# Designing a minibinder against a 4-fold beta flower domain

The target is a 4-fold beta flower domain-containing protein from Pseudomonadota.

Target sequence: MTPIFDRNCTHVGWYHEERAYVFDTRMQFIAFVHGRGLFSLRAKHLGFFIAGIFRDREAGAVAFTPGHLVGPTPSVPPVPPTPAVPPTLNTPSAPPTPPAPQAPSGAWSRISWGALLIS

Starting binder sequence: QSWRPTRRQLRNMIRFLEAEYRELARALRRARRRGDRELAREILSVMGDIRELIRELREALEDGKPLDVRDFLRRLSNVMQRAFRIMQ

Computed backbone of the complex, before any changes:
Amino acid sequence: MTPIFDRNCTHVGWYHEERAYVFDTRMQFIAFVHGRGLFSLRAKHLGFFIAGIFRDREAGAVAFTPGHLVGPTPSVPPVPPTPAVPPTLNTPSAPPTPPAPQAPSGAWSRISWGALLIS
Amino acid sequence: QSWRPTRRQLRNMIRFLEAEYRELARALRRARRRGDRELAREILSVMGDIRELIRELREALEDGKPLDVRDFLRRLSNVMQRAFRIMQ
Repeated sequence: MTPIFDRNCTHVGWYHEERAYVFDTRMQFIAFVHGRGLFSLRAKHLGFFIAGIFRDREAGAVAFTPGHLVGPTPSVPPVPPTPAVPPTLNTPSAPPTPPAPQAPSGAWSRISWGALLIS
Repeated sequence: QSWRPTRRQLRNMIRFLEAEYRELARALRRARRRGDRELAREILSVMGDIRELIRELREALEDGKPLDVRDFLRRLSNVMQRAFRIMQ
């Protein structure tokens, strides 16, 4: 697992890279990633996970993981990669394919990590 | 490449790494009780690398020294992966 930090470098959760699972700081399973999409446990599209950065639906940065981006630079967000079309899940309960992300913003989102997870 | 984090960002990262250091110290005591010398050596190595990261964060906090963000994150990622393997 790798830690998830918000814009203030507060530890807000854990990401399981092999399973693409998102946990809170109490190790509760709270969200998952499929392709580039971030989804609630009810398969609602919440945003994106691109190059180690959790983003809202407008591709604004919300949280990061170490080792996948230029840095935890809250005032200078990393230059985003070219967006890719998310792959379709292979399960009967797979979430719908989200819209292609906008070009990822070079700025932090206005919403918090907690707001992203319930959006 | 230089990161000029806020004091809150630096304190939060230090607190996180201090918590990881304490978890590894507990793991080290368990490895020593079992006589697992190779694991104990690995834990000590990871704990030493964490102390170096904390020192750099404290220098940034206290002295305003900029951090090389790419190098810091690369070393942080390496440390966290090794710590995770130890804690399994």

All structures and binding effects here are computed, not measured, and may be mistaken.

## p.Gln9Arg, p.Arg70Met and p.Leu76Phe

Problem: Evaluate p.Gln9Arg, p.Arg70Met and p.Leu76Phe together: is the predicted binder better, worse or equivalent?

Solution: Far worse in prediction, with no reliable pose. The reference, meaning the best design so far, remains the starting binder. There, Gln9 hydrogen-bonds to the backbone of target Arg7 and rests against target Asn8 and Cys9. Binder Leu76, in helix 3, lies on target Phe5 and Pro66, while Arg70 has no steady contact. Larger side chains at 9 and 76 may crowd the interface, but this variant cannot separate the effects.

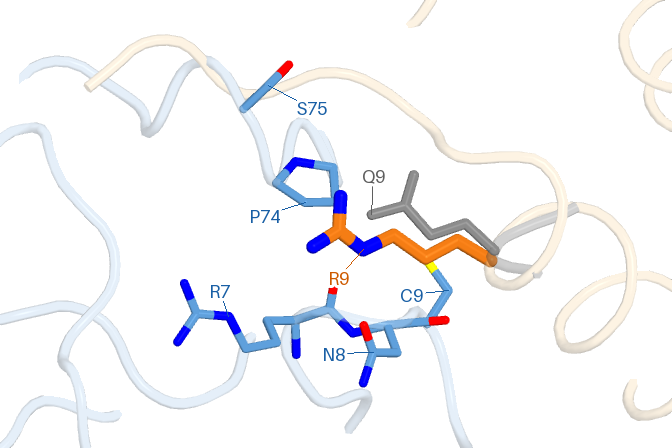
The p.Gln9Arg substitution, overlaid on the reference pose near target Arg7, Asn8 and Cys9, with the old side chain gray, the new one orange and target residues blue. The close-ups each come from a single predicted structure, whose polar contacts are dashed; the description keeps to bonds found in a majority of the models.

## p.Ala19Arg

Problem: Is p.Ala19Arg predicted to make this a weaker binder?

Solution: No, a stronger one is predicted. Ala19, in binder helix 1, makes no steady contact, whereas the long, polar arginine reaches target His11 and forms a hydrogen bond. That bond may explain the gain, although the pose also shifts and binder Trp3 leaves target Thr73. This variant becomes the reference.

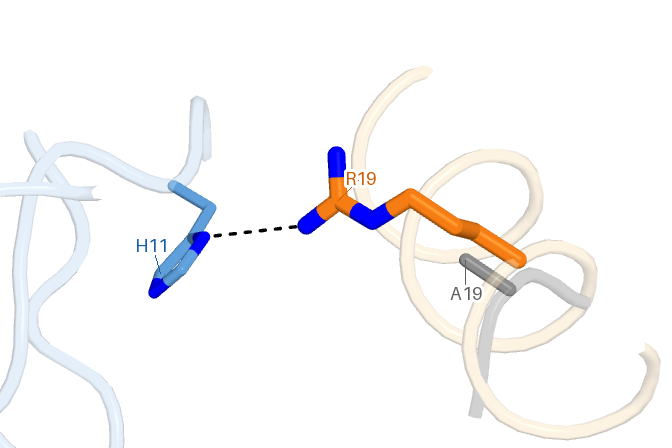
The p.Ala19Arg substitution beside target His11.

## p.Phe84Leu

Problem: Would you expect p.Phe84Leu to loosen the binder's hold?

Solution: Yes, the modelled hold loosens greatly, and the binder cannot be placed with confidence. Phe84, near the end of helix 3, packs against target Met1. Leucine is also hydrophobic but lacks the broad ring, which suggests that this site needs a large, flat surface. The reference keeps Phe84.

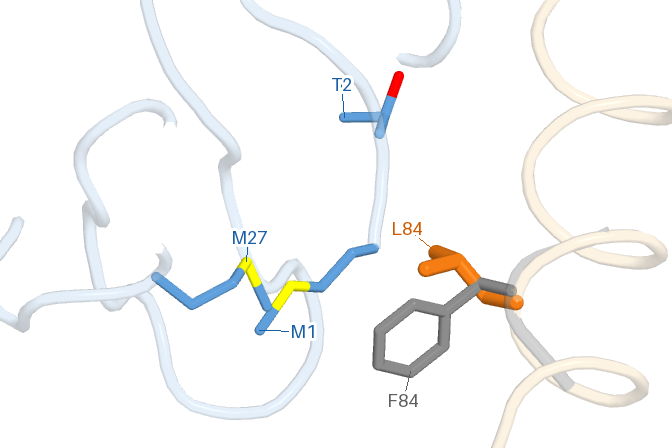
The p.Phe84Leu substitution, overlaid on the reference pose near target Met1, Thr2 and Met27.

## p.Glu20Gln, p.Leu73Met and p.Ser77Ala

Problem: Evaluate p.Glu20Gln, p.Leu73Met and p.Ser77Ala together: better, worse or equivalent predicted binding?

Solution: Better predicted binding. In binder helix 3, Leu73 touches target Pro66 and Leu69, while the flexible Met73 touches target Pro66 and Phe64. Binder Ala77 keeps serine's contact with target Pro66, and its nonpolar methyl may suit that ring better. Binder Gln20 only grazes target Trp14, as glutamate did.

No single substitution can take the credit. The gain also comes despite losing the bond from binder Arg19 to target His11, so that bond appears dispensable. All three substitutions enter the reference.

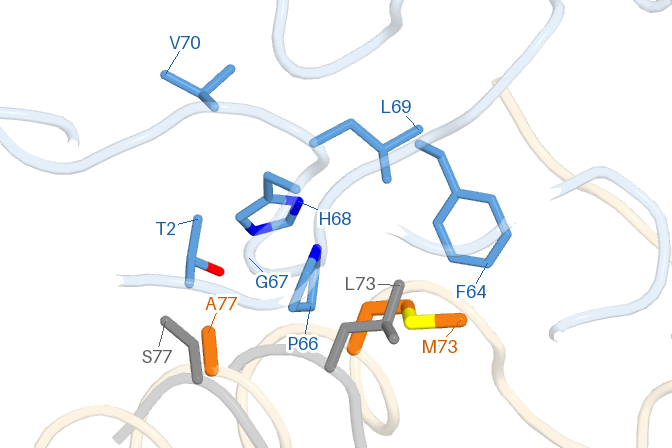
The p.Leu73Met and p.Ser77Ala substitutions near target Phe64, Pro66 and Leu69.

## p.Phe84Trp

Problem: Does p.Phe84Trp weaken predicted binding?

Solution: No, predicted binding is about the same. The larger ring keeps the contact with target Met1 and extends to target Met27, while binder Trp3 loses target Cys9. Tryptophan seems to supply the aromatic surface that leucine lacks, but brings no clear gain alone and is not adopted here.

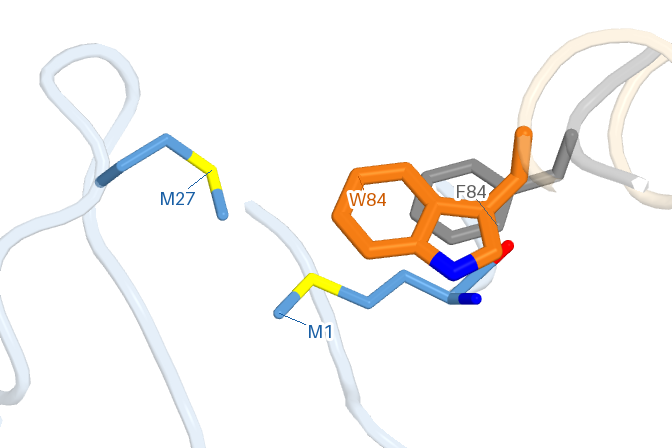
The p.Phe84Trp substitution beside target Met1 and Met27.

## p.Arg8Ala, p.Leu76Gly and p.Met80Val

Problem: Would you expect p.Arg8Ala, p.Leu76Gly and p.Met80Val together to loosen the hold?

Solution: Yes, it loosens sharply in the model, leaving no dependable pose. In the reference, binder Arg8 leans on target Asn8, Leu76 covers target Phe5 and Pro66, and Met80 meets target Pro3 and Trp14. Each replacement is smaller, and glycine and valine also favor helices less. Lost packing and a less stable helix 3 are both plausible causes. The reference stands.

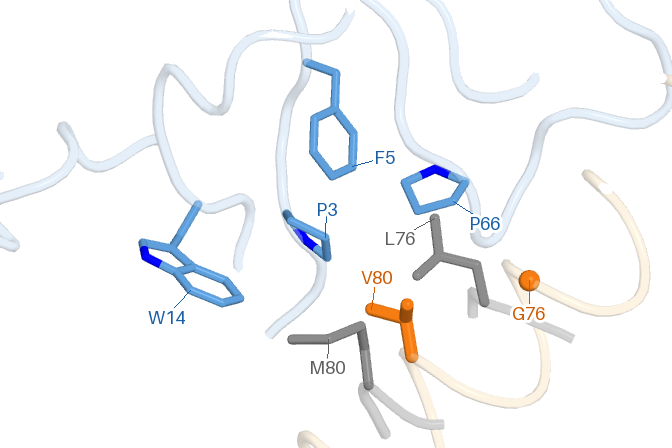
The p.Met80Val and p.Leu76Gly substitutions near target Pro3, Phe5, Trp14 and Pro66.

## p.Lys65Arg

Problem: Evaluate p.Lys65Arg: is the predicted binder better, worse or equivalent?

Solution: Equivalent, by prediction. Position 65 lies in a binder loop, where neither side chain steadily touches the target. Exchanging one positive residue for another there probably changes little. The reference keeps Lys65.

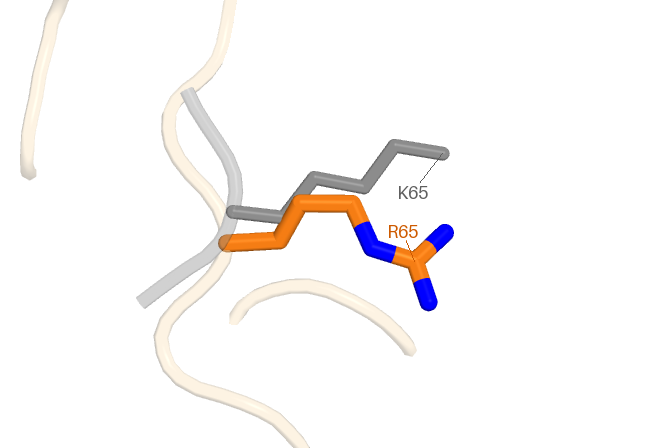
The p.Lys65Arg substitution, with no target residue close enough to draw.

## p.Phe16Leu

Problem: Is p.Phe16Leu predicted to make this a weaker binder?

Solution: No, computed binding is essentially unchanged. Phe16, in binder helix 1, spans target Pro3, Phe5, His11 and Trp14, and leucine retains only His11. However, the pose shifts: binder Met73 and Met80 gain target Phe5, and Ala77 gains target Pro3. Meanwhile, binder Asn12, Met13 and Leu76 lose target Cys9, Phe5 and Pro66, respectively. Helix 3 may compensate by covering hydrophobic surface that the ring vacates. The reference keeps Phe16.

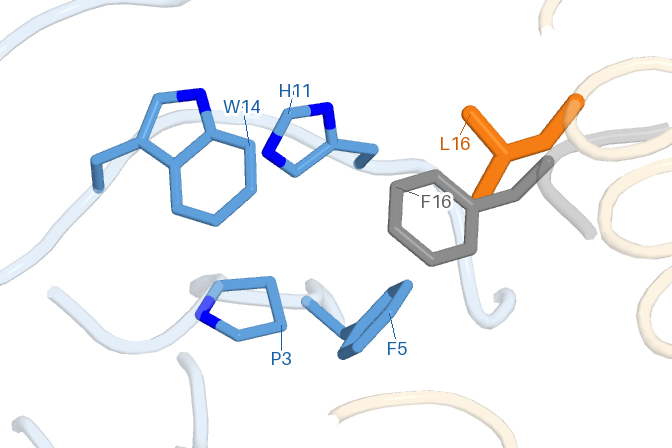
The p.Phe16Leu substitution among target Pro3, Phe5, His11 and Trp14.

## p.Arg70Lys

Problem: Would you expect p.Arg70Lys to loosen the binder's hold?

Solution: No, the predicted hold stays much the same. Arg70, in binder helix 3, has no steady partner. Lysine keeps the charge and settles against target Leu69, but this peripheral contact apparently adds little. The reference keeps Arg70.

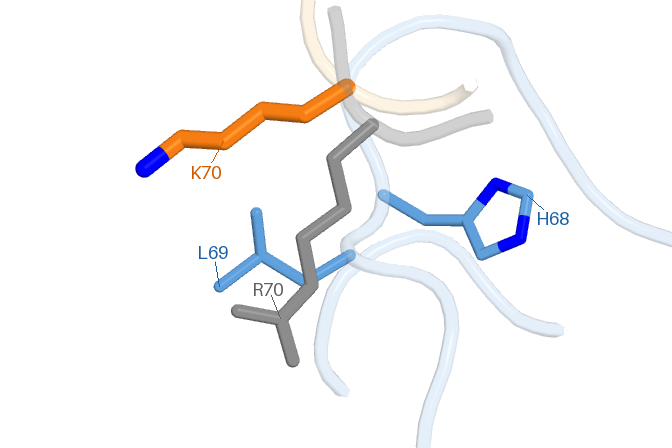
The p.Arg70Lys substitution near target His68 and Leu69.

## p.Gln1Asn, p.Trp3Gly and p.Phe16Tyr

Problem: Evaluate p.Gln1Asn, p.Trp3Gly and p.Phe16Tyr together: better, worse or equivalent predicted binding?

Solution: Far worse predicted binding, with no convincing pose. In the binder's opening loop, Gln1 has no steady contact and Trp3 rests on target Cys9. Glycine removes that ring, while Tyr16 adds a hydroxyl where phenylalanine meets target Pro3, Phe5, His11 and Trp14. Burying a polar group there could be costly, but its effect is not isolated. The reference is unchanged.

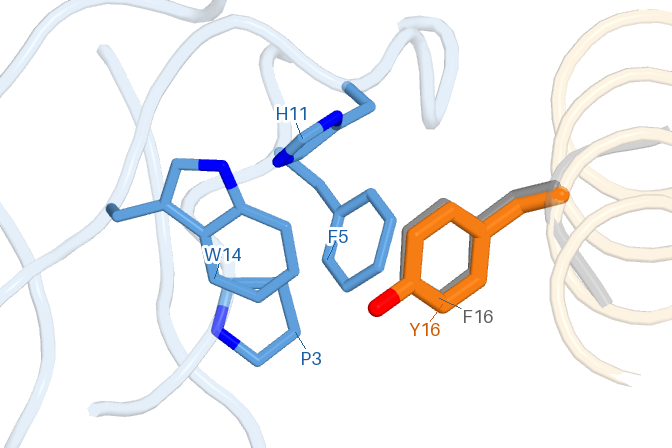
The p.Phe16Tyr substitution, overlaid on the reference pose among target Pro3, Phe5, His11 and Trp14.

## p.Arg8Met, p.Phe16Val and p.Met73Ile

Problem: Do p.Arg8Met, p.Phe16Val and p.Met73Ile together weaken predicted binding?

Solution: Yes, it is predicted to be much weaker, and the pose is unresolved. The binder loses the charged side chain beside target Asn8, the ring over target Pro3, Phe5, His11 and Trp14, and the methionine against target Phe64 and Pro66. Since leucine is tolerated at 16, ring loss alone is an unlikely explanation. Valine and isoleucine branch close to the backbone and may fit these helical sites poorly. None is kept.

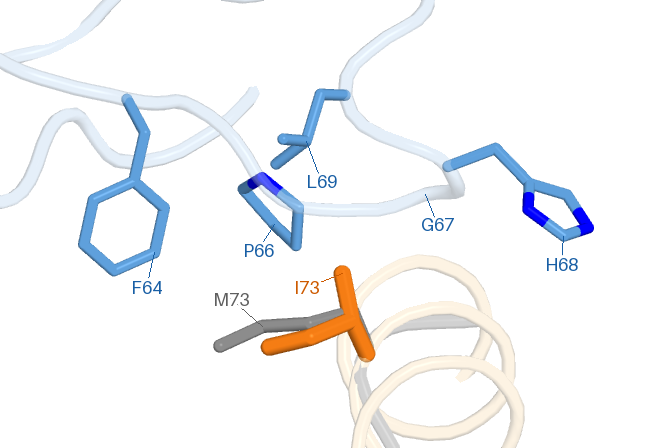
The p.Met73Ile substitution, overlaid on the reference pose near target Phe64, Pro66 and Leu69.

## p.Gln9His, p.Met13Leu and p.Arg70Thr

Problem: Would you expect p.Gln9His, p.Met13Leu and p.Arg70Thr together to loosen the hold?

Solution: Yes, the modelled hold loosens. Yet binder His9 preserves glutamine's hydrogen bond to the backbone of target Arg7 and its packing on target Asn8 and Cys9. Binder Leu13, like methionine, touches target Phe5 and Cys9, and position 70 still has no steady partner. The pose shifts, but the contacts do not explain the loss. The reference stays.

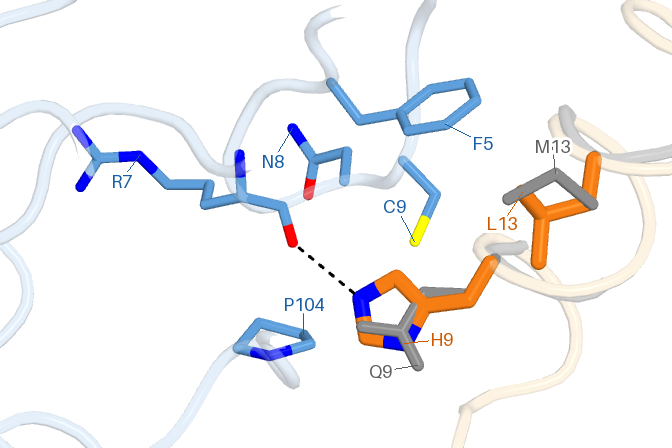
The p.Gln9His and p.Met13Leu substitutions near target Phe5, Arg7, Asn8 and Cys9, with the reference overlaid on the new pose.

## p.Val69Leu, p.Gln81Lys and p.Phe84Trp

Problem: Evaluate p.Val69Leu, p.Gln81Lys and p.Phe84Trp together: is the predicted binder better, worse or equivalent?

Solution: Better, by prediction. Binder Trp84 again adds target Met27 to the contact with Met1, and binder Trp3 again loses target Cys9. Because p.Phe84Trp alone makes little difference, the gain presumably involves one or both companions. Neither position steadily touches the target before or after, so contacts leave this unexplained. Leucine and lysine might help by stabilizing binder helix 3. This variant becomes the reference.

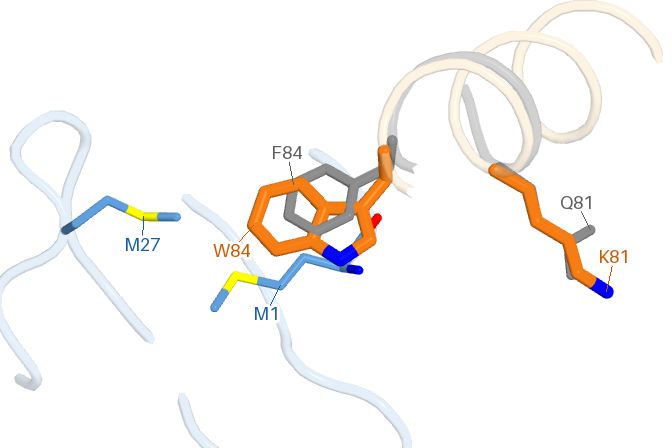
The p.Phe84Trp and p.Gln81Lys substitutions, shown with target Met1 and Met27.

## p.Glu23Leu

Problem: Is p.Glu23Leu predicted to make this a weaker binder?

Solution: No, computed binding is about equal. The pose shifts, but neither residue at this helix 1 position steadily contacts the target. The added hydrophobic surface seems to find no partner, and the reference keeps Glu23.

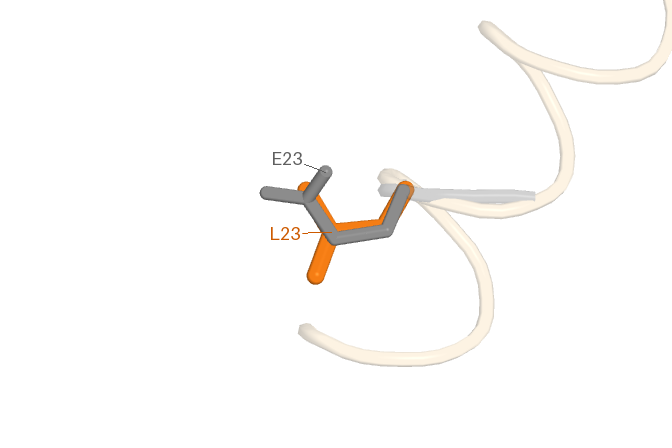
The p.Glu23Leu substitution, with no target residue close enough to draw.

## p.Gln9Arg

Problem: Would you expect p.Gln9Arg alone to loosen the binder's hold?

Solution: Yes, the predicted hold is far looser. Arginine nevertheless keeps the hydrogen bond to the backbone of target Arg7 and the packing on target Asn8 and Cys9. Binder Trp3 even gains target Cys9 and Phe64. Contacts do not account for the drop, though a bulky positive group may sit poorly beside target Arg7. This substitution could also have contributed to the first variant's decline. The reference keeps Gln9.

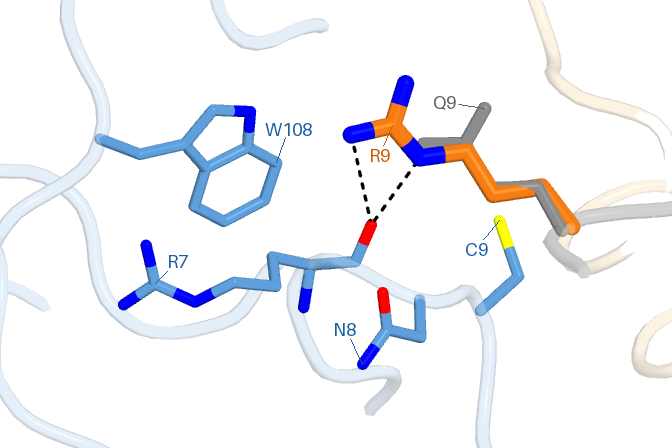
The p.Gln9Arg substitution near target Arg7, Asn8, Cys9 and Trp108.

## p.Trp3Gly, p.Gln9Ile and p.Gly48Ala

Problem: Evaluate p.Trp3Gly, p.Gln9Ile and p.Gly48Ala together: better, worse or equivalent predicted binding?

Solution: Far worse predicted binding. Binder Ile9 still packs on target Asn8 and Cys9, but its side chain cannot hydrogen-bond to target Arg7. Binder position 3 goes from grazing target Cys9 to grazing target Thr73, and position 48, in helix 2, has no steady contact either way. The pose shifts, and binder Leu76 loses target Pro66. Replacing Gln9 is a plausible cause, though not isolated here. The reference stands.

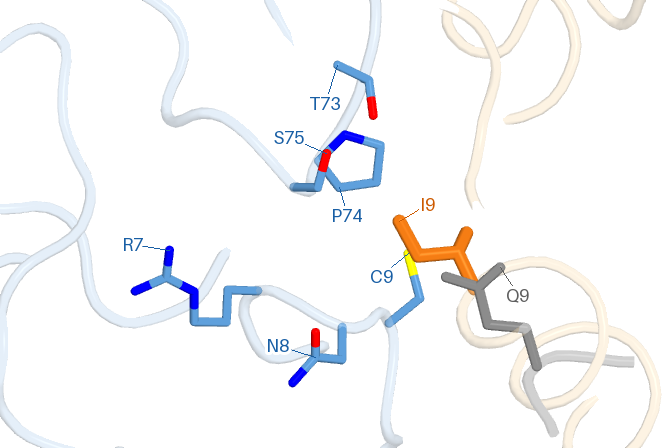
The p.Gln9Ile substitution near target Arg7, Asn8 and Cys9.

## p.Gln9Val, p.Met80Tyr and p.Trp84Val

Problem: Do p.Gln9Val, p.Met80Tyr and p.Trp84Val together weaken predicted binding?

Solution: Yes, the prediction is much weaker, with no trustworthy pose. Binder Val9 lacks the amide that bonds to target Arg7. Tyr80 puts a rigid ring where methionine fits against target Pro3 and Trp14, and Val84 removes the aromatic surface over target Met1 and Met27. Any of these could contribute, and none is kept.

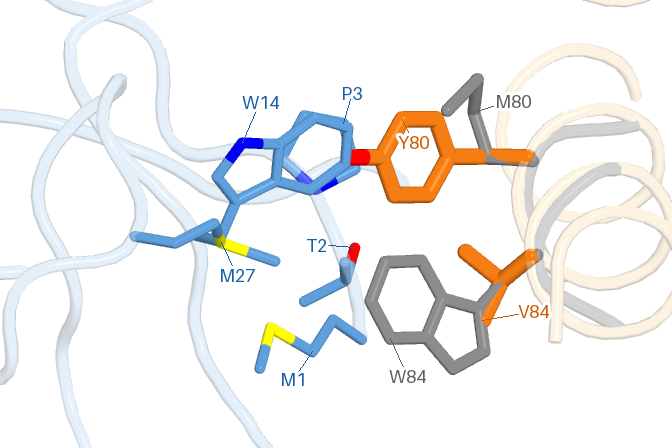
The p.Met80Tyr and p.Trp84Val substitutions, overlaid on the reference pose near target Met1, Pro3, Trp14 and Met27.

## The resulting design and what the target wants

The best design carries p.Ala19Arg, p.Glu20Gln, p.Val69Leu, p.Leu73Met, p.Ser77Ala, p.Gln81Lys and p.Phe84Trp. Its interface is confidently modelled, and its predicted binding is far better than the starting binder's.

Final binder sequence: QSWRPTRRQLRNMIRFLERQYRELARALRRARRRGDRELAREILSVMGDIRELIRELREALEDGKPLDLRDFMRRLANVMKRAWRIMQ

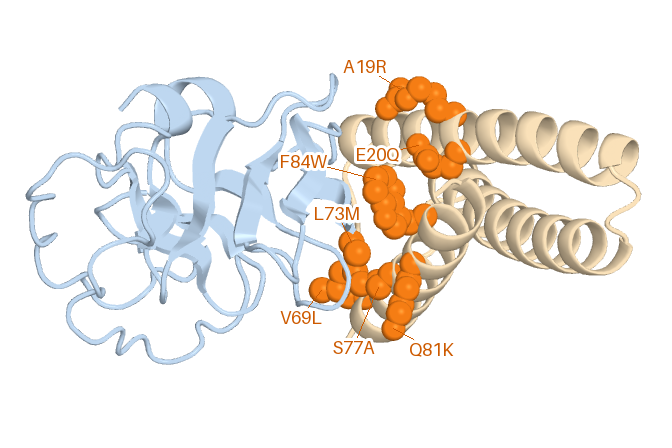
The final complex, with the target pale blue, the binder pale orange and side chains that differ from the start as orange spheres.

The predictions favor a polar edge on binder helix 1, facing the target loop from Arg7 to Thr10. Binder Gln9 bonds to the backbone of target Arg7, binder Asn12 bonds to the backbone of target Asn8 and to Thr10, and binder Arg8 rests on target Asn8. Glutamine is the preferred residue at 9: every variant replacing it fares worse, even with the hydrogen bond intact, although only arginine is tested alone.

Beside that edge, the predictions favor hydrophobic cover for target Pro3, Phe5, Trp14, Phe64 and Pro66. Binder Met13, Phe16, Met73, Leu76 and Met80 supply it, with small Ala77 against target Pro66. Leucine is tolerated at binder position 16. Position 84 appears to need an aromatic ring, phenylalanine or tryptophan, against target Met1.

The clearest substitutions to avoid are arginine at binder position 9 and leucine at 84. Combinations that shrink or reshape several interface side chains also fare poorly in prediction, while the single substitutions at outlying positions 23, 65 and 70 make little difference.